# Design review: a minibinder against a Levilactobacillus phage protein

The target was a phage protein from Levilactobacillus.

Target sequence: MENLDHQQLAKTLVKLQYSQMVVGNVQNACATTMAVCQLVQPALTQLSPRDSYYDLTPEQMRQRLGEQDRVLAQLEEVIKLLGDKVTDIDELTGNVADILDGAVDYLTATEVPARIEENGID

Starting binder: MPTPEEIAERIKERLREAISELEEAKEALSENLEENKRLARRLRKLKVGSGDEELKERIISDAETVREIGLKIRDQLDEAMDLAQEIIDEL

Folding the sequences together gives this model.
Amino acid sequence: MENLDHQQLAKTLVKLQYSQMVVGNVQNACATTMAVCQLVQPALTQLSPRDSYYDLTPEQMRQRLGEQDRVLAQLEEVIKLLGDKVTDIDELTGNVADILDGAVDYLTATEVPARIEENGID
Amino acid sequence: MPTPEEIAERIKERLREAISELEEAKEALSENLEENKRLARRLRKLKVGSGDEELKERIISDAETVREIGLKIRDQLDEAMDLAQEIIDEL
């Protein structure tokens, strides 16, 4: 039966630090996607003349109710859902980052060095 | 002034960039989830003295919680990519 030695603790720390980097990659991808959502949202209004809605003739009303207007309305909804989804991912990823930060701090600063000195592994 | 077609193509390009980054993050996350599973498994098989048991159990618990949340993140990344692709497909 063995105590956790310095080699096993170091390997564990390296794996947790790698996990921190992977979590950072997810956060970066979320930030990029949110920035894309923020660019796309106003650009969709340039595809639809919605600012003159109440001035439309009957022919223009039928055109607005056509397939293109329906697709643009769906796109506005989906881009909002995408932004909401990315926000949810960012929240979950923050929870993971907090757990990893705590585990890394535990191994490096408060419990592991004291235990290593006690056991004479240093 | 850009035409509607040029605006649509610019939107598709930006969304493809987002999908590419989400996919790369998902691939790295998937590999990391397997490594966290292996870490927890190895630590469970490691017999330690009573002075180290709380340290071992804390790291195992943290690895398992990270994996549980990470699996949700991976599923949500798939959903985000699907939403982005849905926009591309409609344009």
């Amino acid at each position: 039966m063995e105590n956790l030695d310095h080699q096993q603790l170091a390997k564990t720390l390296v794996k947790l630090q790698y996990s921190q980097m992977v979590v950072g990659n997810v956060q970066n991808a979320c930030a990029t996607t949110m920035a894309v959502c923020q660019l796309v949202q106003p650009a969709l209004t340039q595809l639809s003349p919605r600012d003159s809605y109440y001035d439309l003739t009957p022919e223009q009303m039928r055109q607005r109710l056509g397939e293109q207007d329906r697709v643009l309305a769906q796109l506005e909804e989906v881009i909002k859902l995408l932004g909401d989804k990315v926000t949810d991912i960012d929240e979950l990823t923050g929870n993971v980052a907090d757990i990893l930060d705590g585990a890394v701090d535990y191994l490096t600063a408060t419990e592991v060095p004291a235990r290593i000195e006690e056991n004479g592994i240093d | 002034m850009p035409t509607p077609e040029e605006i649509a193509e610019r939107i598709k390009e930006r969304l493809r960039e987002a999908i590419s980054e989400l996919e790369e993050a998902k691939e790295a996350l998937s590999e990391n989830l397997e490594e966290n599973k292996r870490l927890a498994r190895r630590l469970r098989k490691l017999k330690v003295g009573s002075g180290d048991e709380e340290l071992k159990e804390r790291i195992i618990s943290d690895a398992e919680t990270v994996r549980e949340i990470g699996l949700k993140i991976r599923d949500q990344l798939d959903e985000a990519m699907d939403l982005a692709q849905e926009i591309i497909d409609e344009l």

All structures and changes in binding described here were computed, and none was checked by measurement.

## Round 1

With D62->N and Q76->F, the binder's predicted grip loosened sharply. D62 had rested on target I99 and A103, while Q76 had hydrogen-bonded to target K85, which phenylalanine cannot do. The variant had no reliable pose, so the cause remained open.

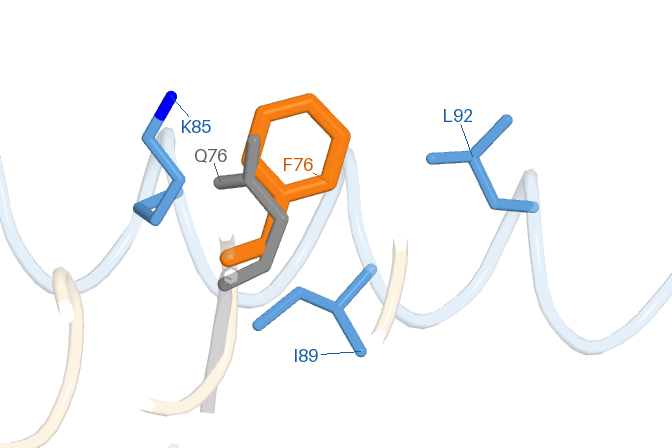
Q76->F near target K85, I89 and L92, with the old side chain gray, the new one orange and target residues blue. Dashes in these pictures mark polar contacts in a single prediction; only those that persist from model to model count as bonds in the text.

## Round 2

L39->M with R58->K was flagged for a large drop in predicted affinity. M39 kept leucine's contact with target T12 and added K15, while K58 lay against target Y106 as arginine had. These similar contacts did not explain the drop.

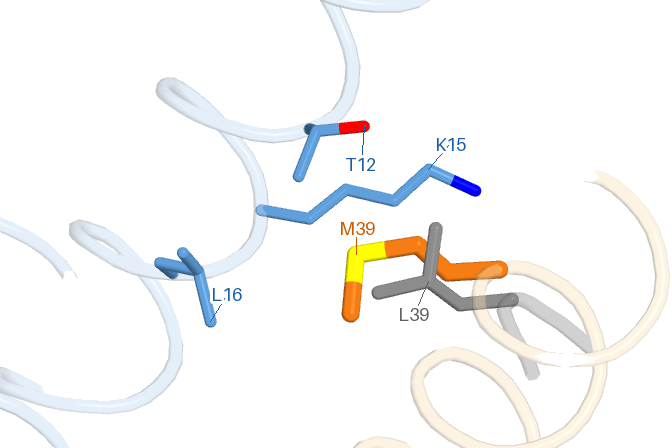
L39->M beside target T12, K15 and L16.

## Round 3

The N32->S, R58->E variant probably bound far worse, according to the prediction. N32 had hydrogen-bonded to target S19 and touched V22, and serine may have been too short for that role. However, the charge beside target Y106 was reversed too, and no dependable pose emerged.

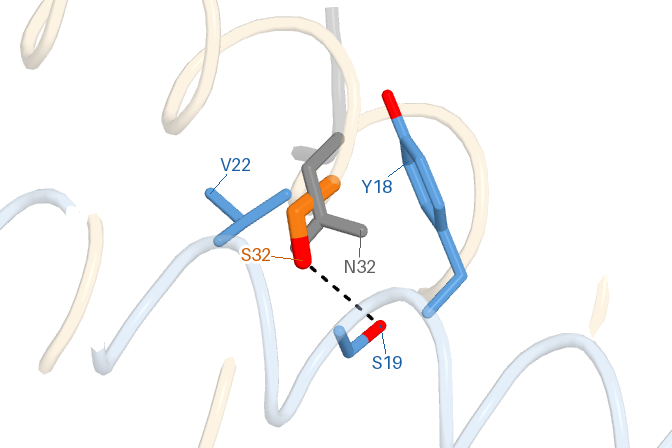
N32->S near target Y18, S19 and V22.

## Round 4

Modelled with the target, the D52->S, L83->E variant seemed a much weaker binder and could not be placed confidently. D52 had formed a salt bridge with target R115 and a hydrogen bond to the L4 backbone. L83 had nestled against target V78, L81 and L82, a hydrophobic patch where a carboxylate would plausibly be costly.

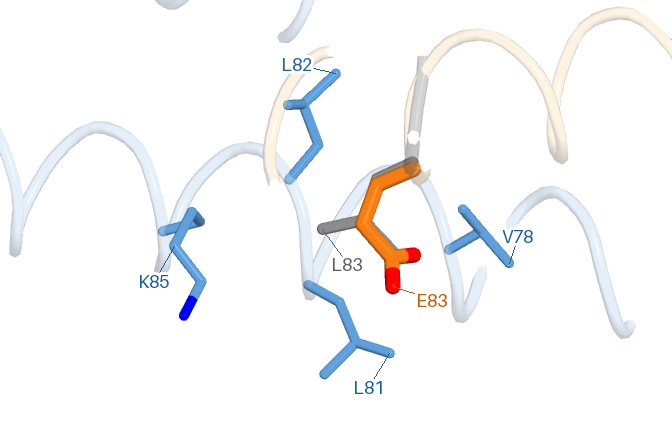
L83->E near target V78, L81, L82 and K85, overlaid on the earlier pose.

## Round 5

D52->H with I87->W gave a far weaker predicted binder than the current lead, still the starting design. H52 hydrogen-bonded to target E111 and R115 in place of aspartate's interactions. W87 retained target L75, V78 and I79 and reached L44, but binder L83 lost target V78 and binder E90 lost target L75. The bulky ring may have displaced its neighbours.

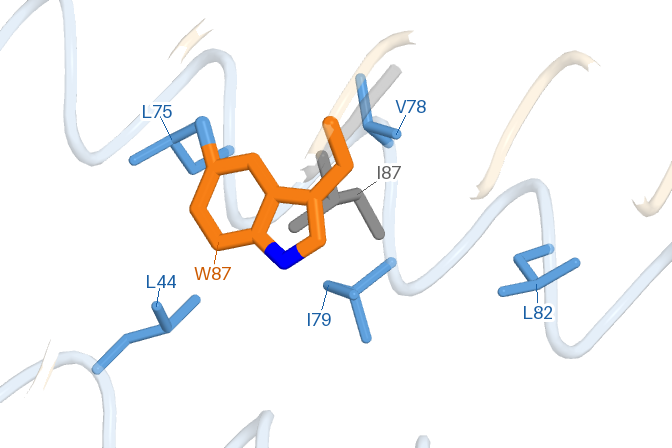
I87->W among target L44, L75, V78, I79 and L82.

## Round 6

Making L39->F and Q76->N left predicted binding about level, and the current lead stayed. The pose changed, however: position 39 moved from target T12 to L44, L75, V78 and I79, and position 76 from target K85 and I89 to V22 and V26. The tie therefore said little about either mutation in the original arrangement.

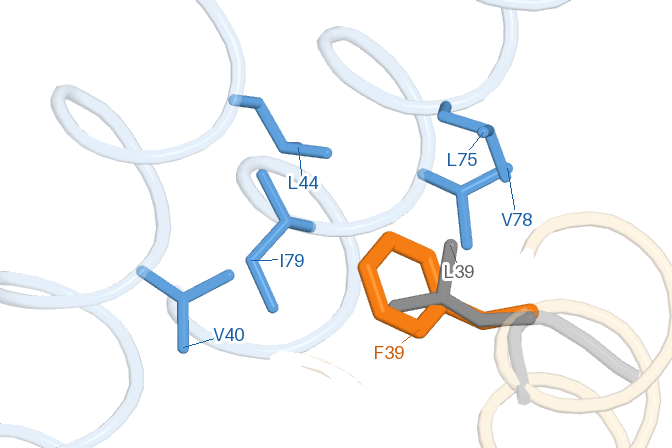
L39->F near target V40, L44, L75, V78 and I79, with the old binder overlaid on the new pose.

## Round 7

Under N32->G and T65->E, the modelled grip slackened greatly, leaving no trustworthy pose. Glycine removed the side chain that bonded to target S19 and may have destabilized the first helix. Glutamate introduced a charge where threonine had touched target I99. Either could have been responsible.

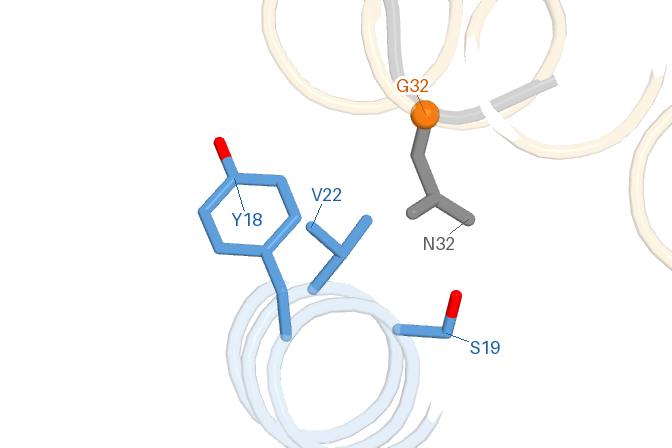
N32->G near target Y18, S19 and V22, overlaid on the earlier pose.

## Round 8

For A25->D with A28->S, predicted affinity was sharply down. The alanines had faced target V26 and, marginally, V22; in a changed pose, D25 met target I89 and S28 met K85. Aspartate perhaps suited the nonpolar spot at V26 poorly.

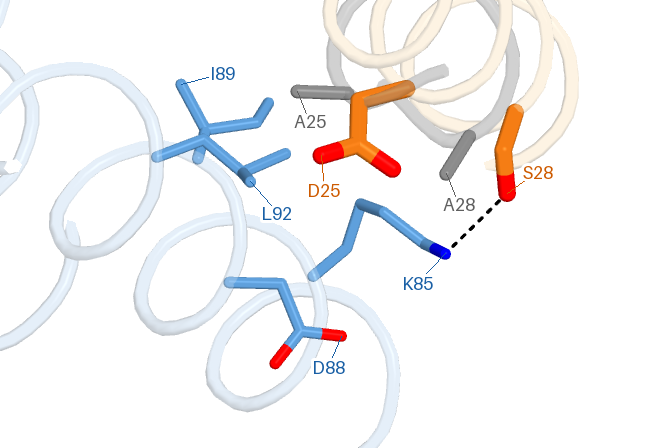
A25->D and A28->S near target K85, D88, I89 and L92, with the old binder overlaid on the new pose.

## Round 9

The D52->S, R58->K variant was expected to bind worse. S52 gave up aspartate's salt bridge and hydrogen bond, only grazing target N3 and L4. K58 lost arginine's contact with target Y106 and found no steady partner. Both sites thinned out, so neither could be blamed alone.

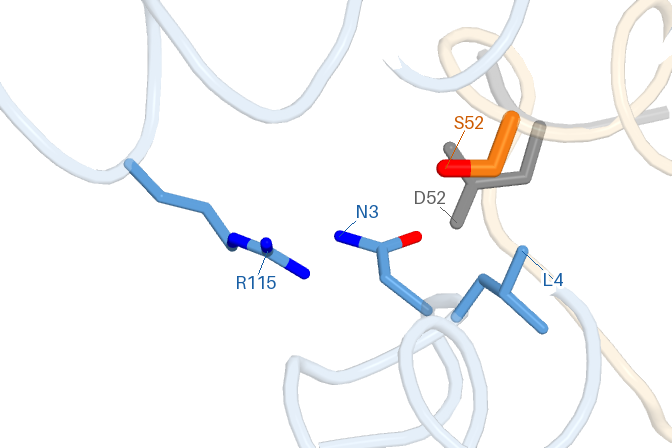
D52->S near target N3, L4 and R115.

## Round 10

In the modelled complex, R14->W with Q76->A appeared to bind more strongly, and this variant became the current lead. Arginine had touched only target V36, whereas tryptophan covered V36, L39 and V40, a nonpolar surface suited to an aromatic ring. Nearby, binder I7, I11 and L15 gained target A43, L44 and V40, respectively.

A76 kept target I89 but lost the hydrogen bond to K85, which was evidently dispensable here. Tryptophan seemed the likelier source of the gain, though neither mutation was tested alone.

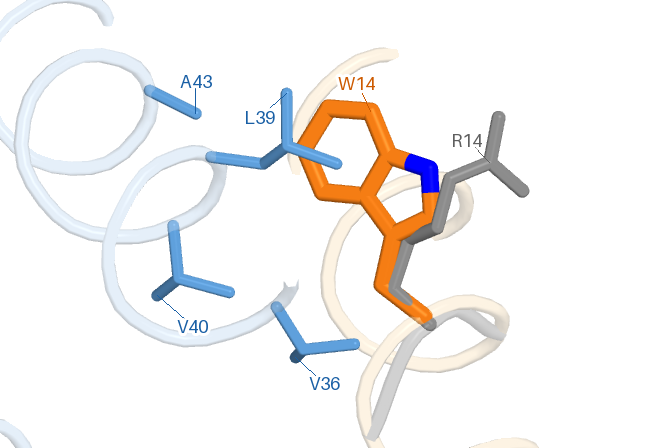
R14->W beside target V36, L39, V40 and A43.

## Round 11

The W14->M, A28->W variant was computed to be much weaker than the current lead. M14 kept target V36 and L39 but not V40, and binder I11, L15 and A18 lost target L44, V40 and V36, respectively. W28 added target Y18 to alanine's V22 contact. The pattern suggested that the ring at position 14 helped seat the first helix, although bulk at 28 may also have interfered.

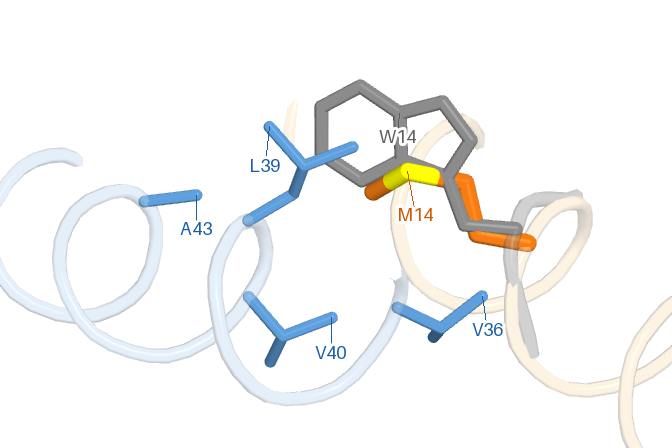
W14->M beside target V36, L39, V40 and A43.

## Round 12

Introducing A8->Y and I73->T lowered predicted binding greatly. Tyrosine leaned on target L47, which alanine had only skimmed. I73 had sat against target L92 and T93, but the smaller, polar threonine merely brushed them, and binder I87 lost target L75. Poorer hydrophobic packing along the second helix was a plausible cause.

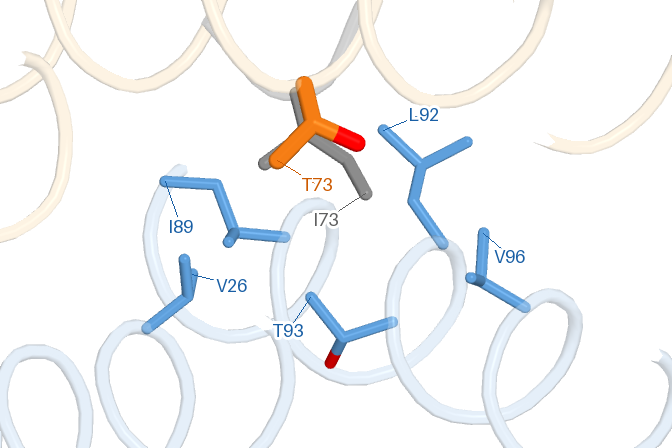
I73->T near target V26, I89, L92, T93 and V96.

## Round 13

With L22->T and A76->M, the predicted hold on the target weakened greatly. In a different pose, position 22 left target A29 and scarcely reached V96, while position 76 left target I89 for N25 and V26. Losing leucine's nonpolar bulk or crowding the alanine site might have prompted the rearrangement.

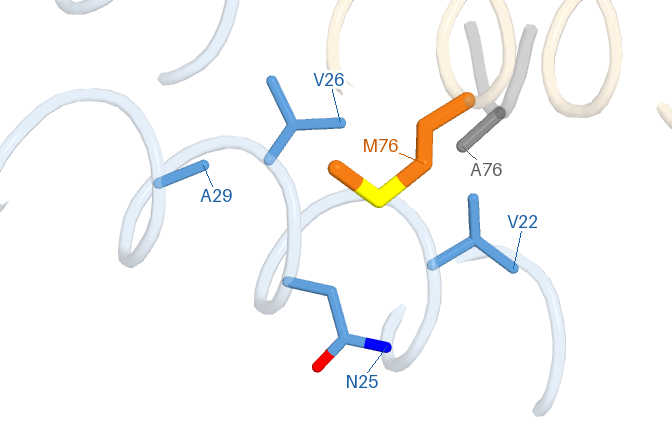
A76->M near target V22, N25, V26 and A29, with the old binder overlaid on the new pose.

## Round 14

L22->R with V48->I registered a large fall in computed affinity and yielded no credible pose. L22 had lain against target A29, and V48, in the binder's loop, against target L4. Isoleucine was a modest change, so the long, charged arginine at a nonpolar contact was the stronger suspect.

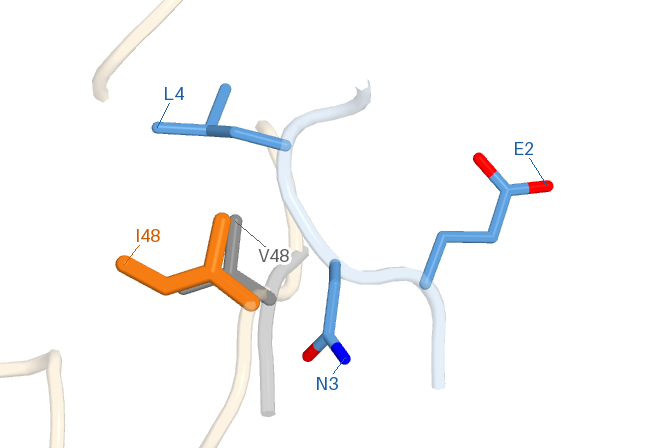
V48->I near target E2, N3 and L4, overlaid on the earlier pose.

## Round 15

The A28->K, D52->S variant was predicted to bind better and became the current lead. S52 exchanged aspartate's links to target R115 and the L4 backbone for hydrogen bonds to N3 and E111. Binder I59 shifted from target L107 to A103. K28 only glanced off target V22 and N25, where alanine had rested on V22.

A neutral hydroxyl may have suited the acidic E111 better than a carboxylate. Yet the same serine had appeared in weaker variants in rounds 4 and 9, so any benefit seemed to depend on the surrounding sequence.

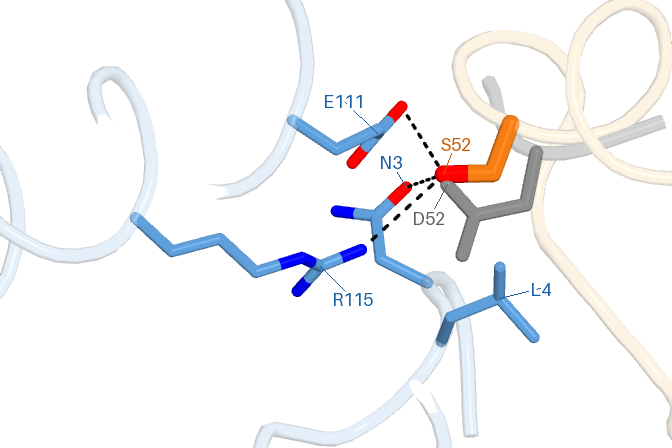
D52->S near target N3, L4, E111 and R115.

## Round 16

When modelled, the W14->R, I69->K variant looked far weaker and had no convincing pose. It removed the ring covering target V36, L39 and V40 and put a charge where isoleucine had met target L92 and V96. Arginine at 14 had been compatible with the starting pose, which cast particular suspicion on the lysine.

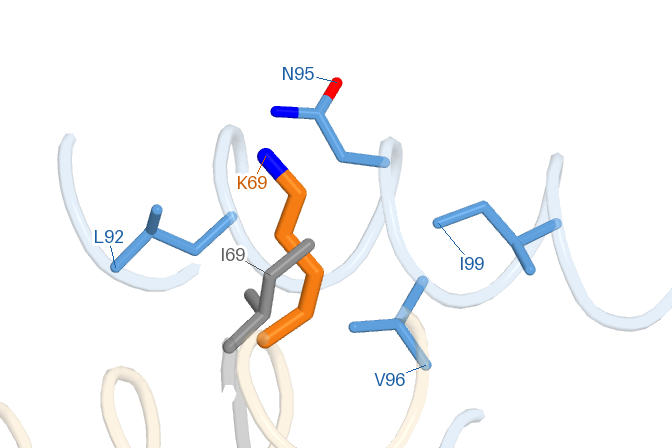
I69->K near target L92, N95, V96 and I99, overlaid on the earlier pose.

## Round 17

L43->V with E79->A produced a weaker predicted binder than the current lead. The pose changed, and position 43 traded a faint contact with target T12 for one with L75. E79 had formed a salt bridge with target K85, whereas alanine had no steady partner. That charge pair may have helped orient the binder.

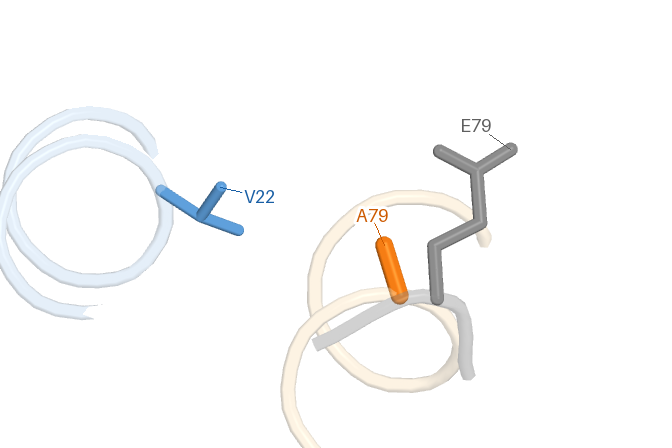
E79->A with target V22, the old binder overlaid on the new pose.

## Round 18

Making E31->G and I59->L left expected binding essentially unchanged, and neither mutation was kept. G31 lost a marginal contact with target Y18, and position 59 moved from target L16 and A103 to T12. Binder P4 gained target S48, and binder R42 no longer sat close to the like-charged target K15. These small changes may have offset one another.

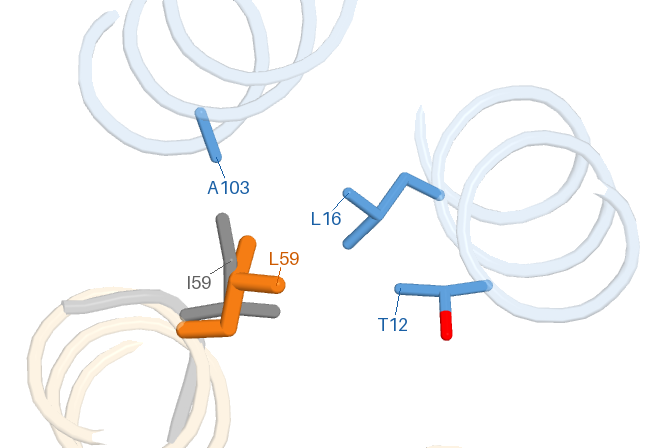
I59->L near target T12, L16 and A103.

## What the predictions favored

The best design came from round 15 and carried R14->W, A28->K, D52->S and Q76->A. It had a confidently modelled interface and was predicted to bind far better than the starting design.

Final binder: MPTPEEIAERIKEWLREAISELEEAKEKLSENLEENKRLARRLRKLKVGSGSEELKERIISDAETVREIGLKIRDALDEAMDLAQEIIDEL

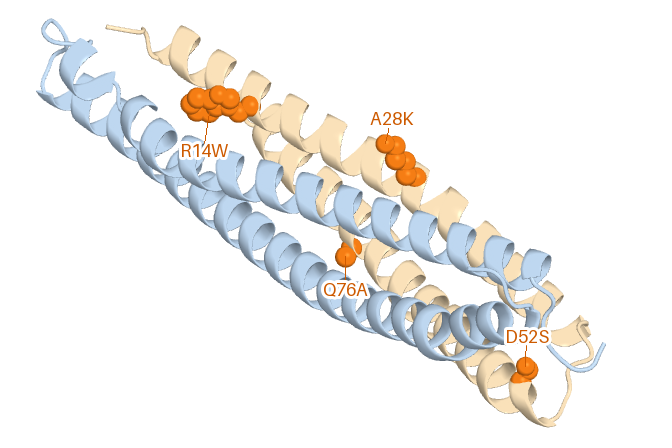
The final complex, with the target pale blue, the binder pale orange and the mutated side chains as orange spheres.

Because mutations came in pairs, preferences at single positions remained inferences. The predictions favored nonpolar contacts along both binder helices. On the first, that meant a large aromatic at 14 over target V36, L39 and V40, flanked by I7, I11 and L15, with L22 and a small A25 facing target A29 and V26. On the second, it meant aliphatic side chains at 66, 69, 73, 83 and 87 along the target surface from L75 to L100, with alanine sufficient at 76.

The favored polar contacts were binder N32 with target S19, binder E79 with target K85 and, in the final sequence, binder S52 with target N3 and E111. Every variant replacing binder R58, beside target Y106, fared worse. The predictions also argued against charged or polar replacements at binder 22, 25, 69, 73 and 83, shortening 32, and extra bulk at 28, 76 or 87 in the form of large hydrophobic side chains.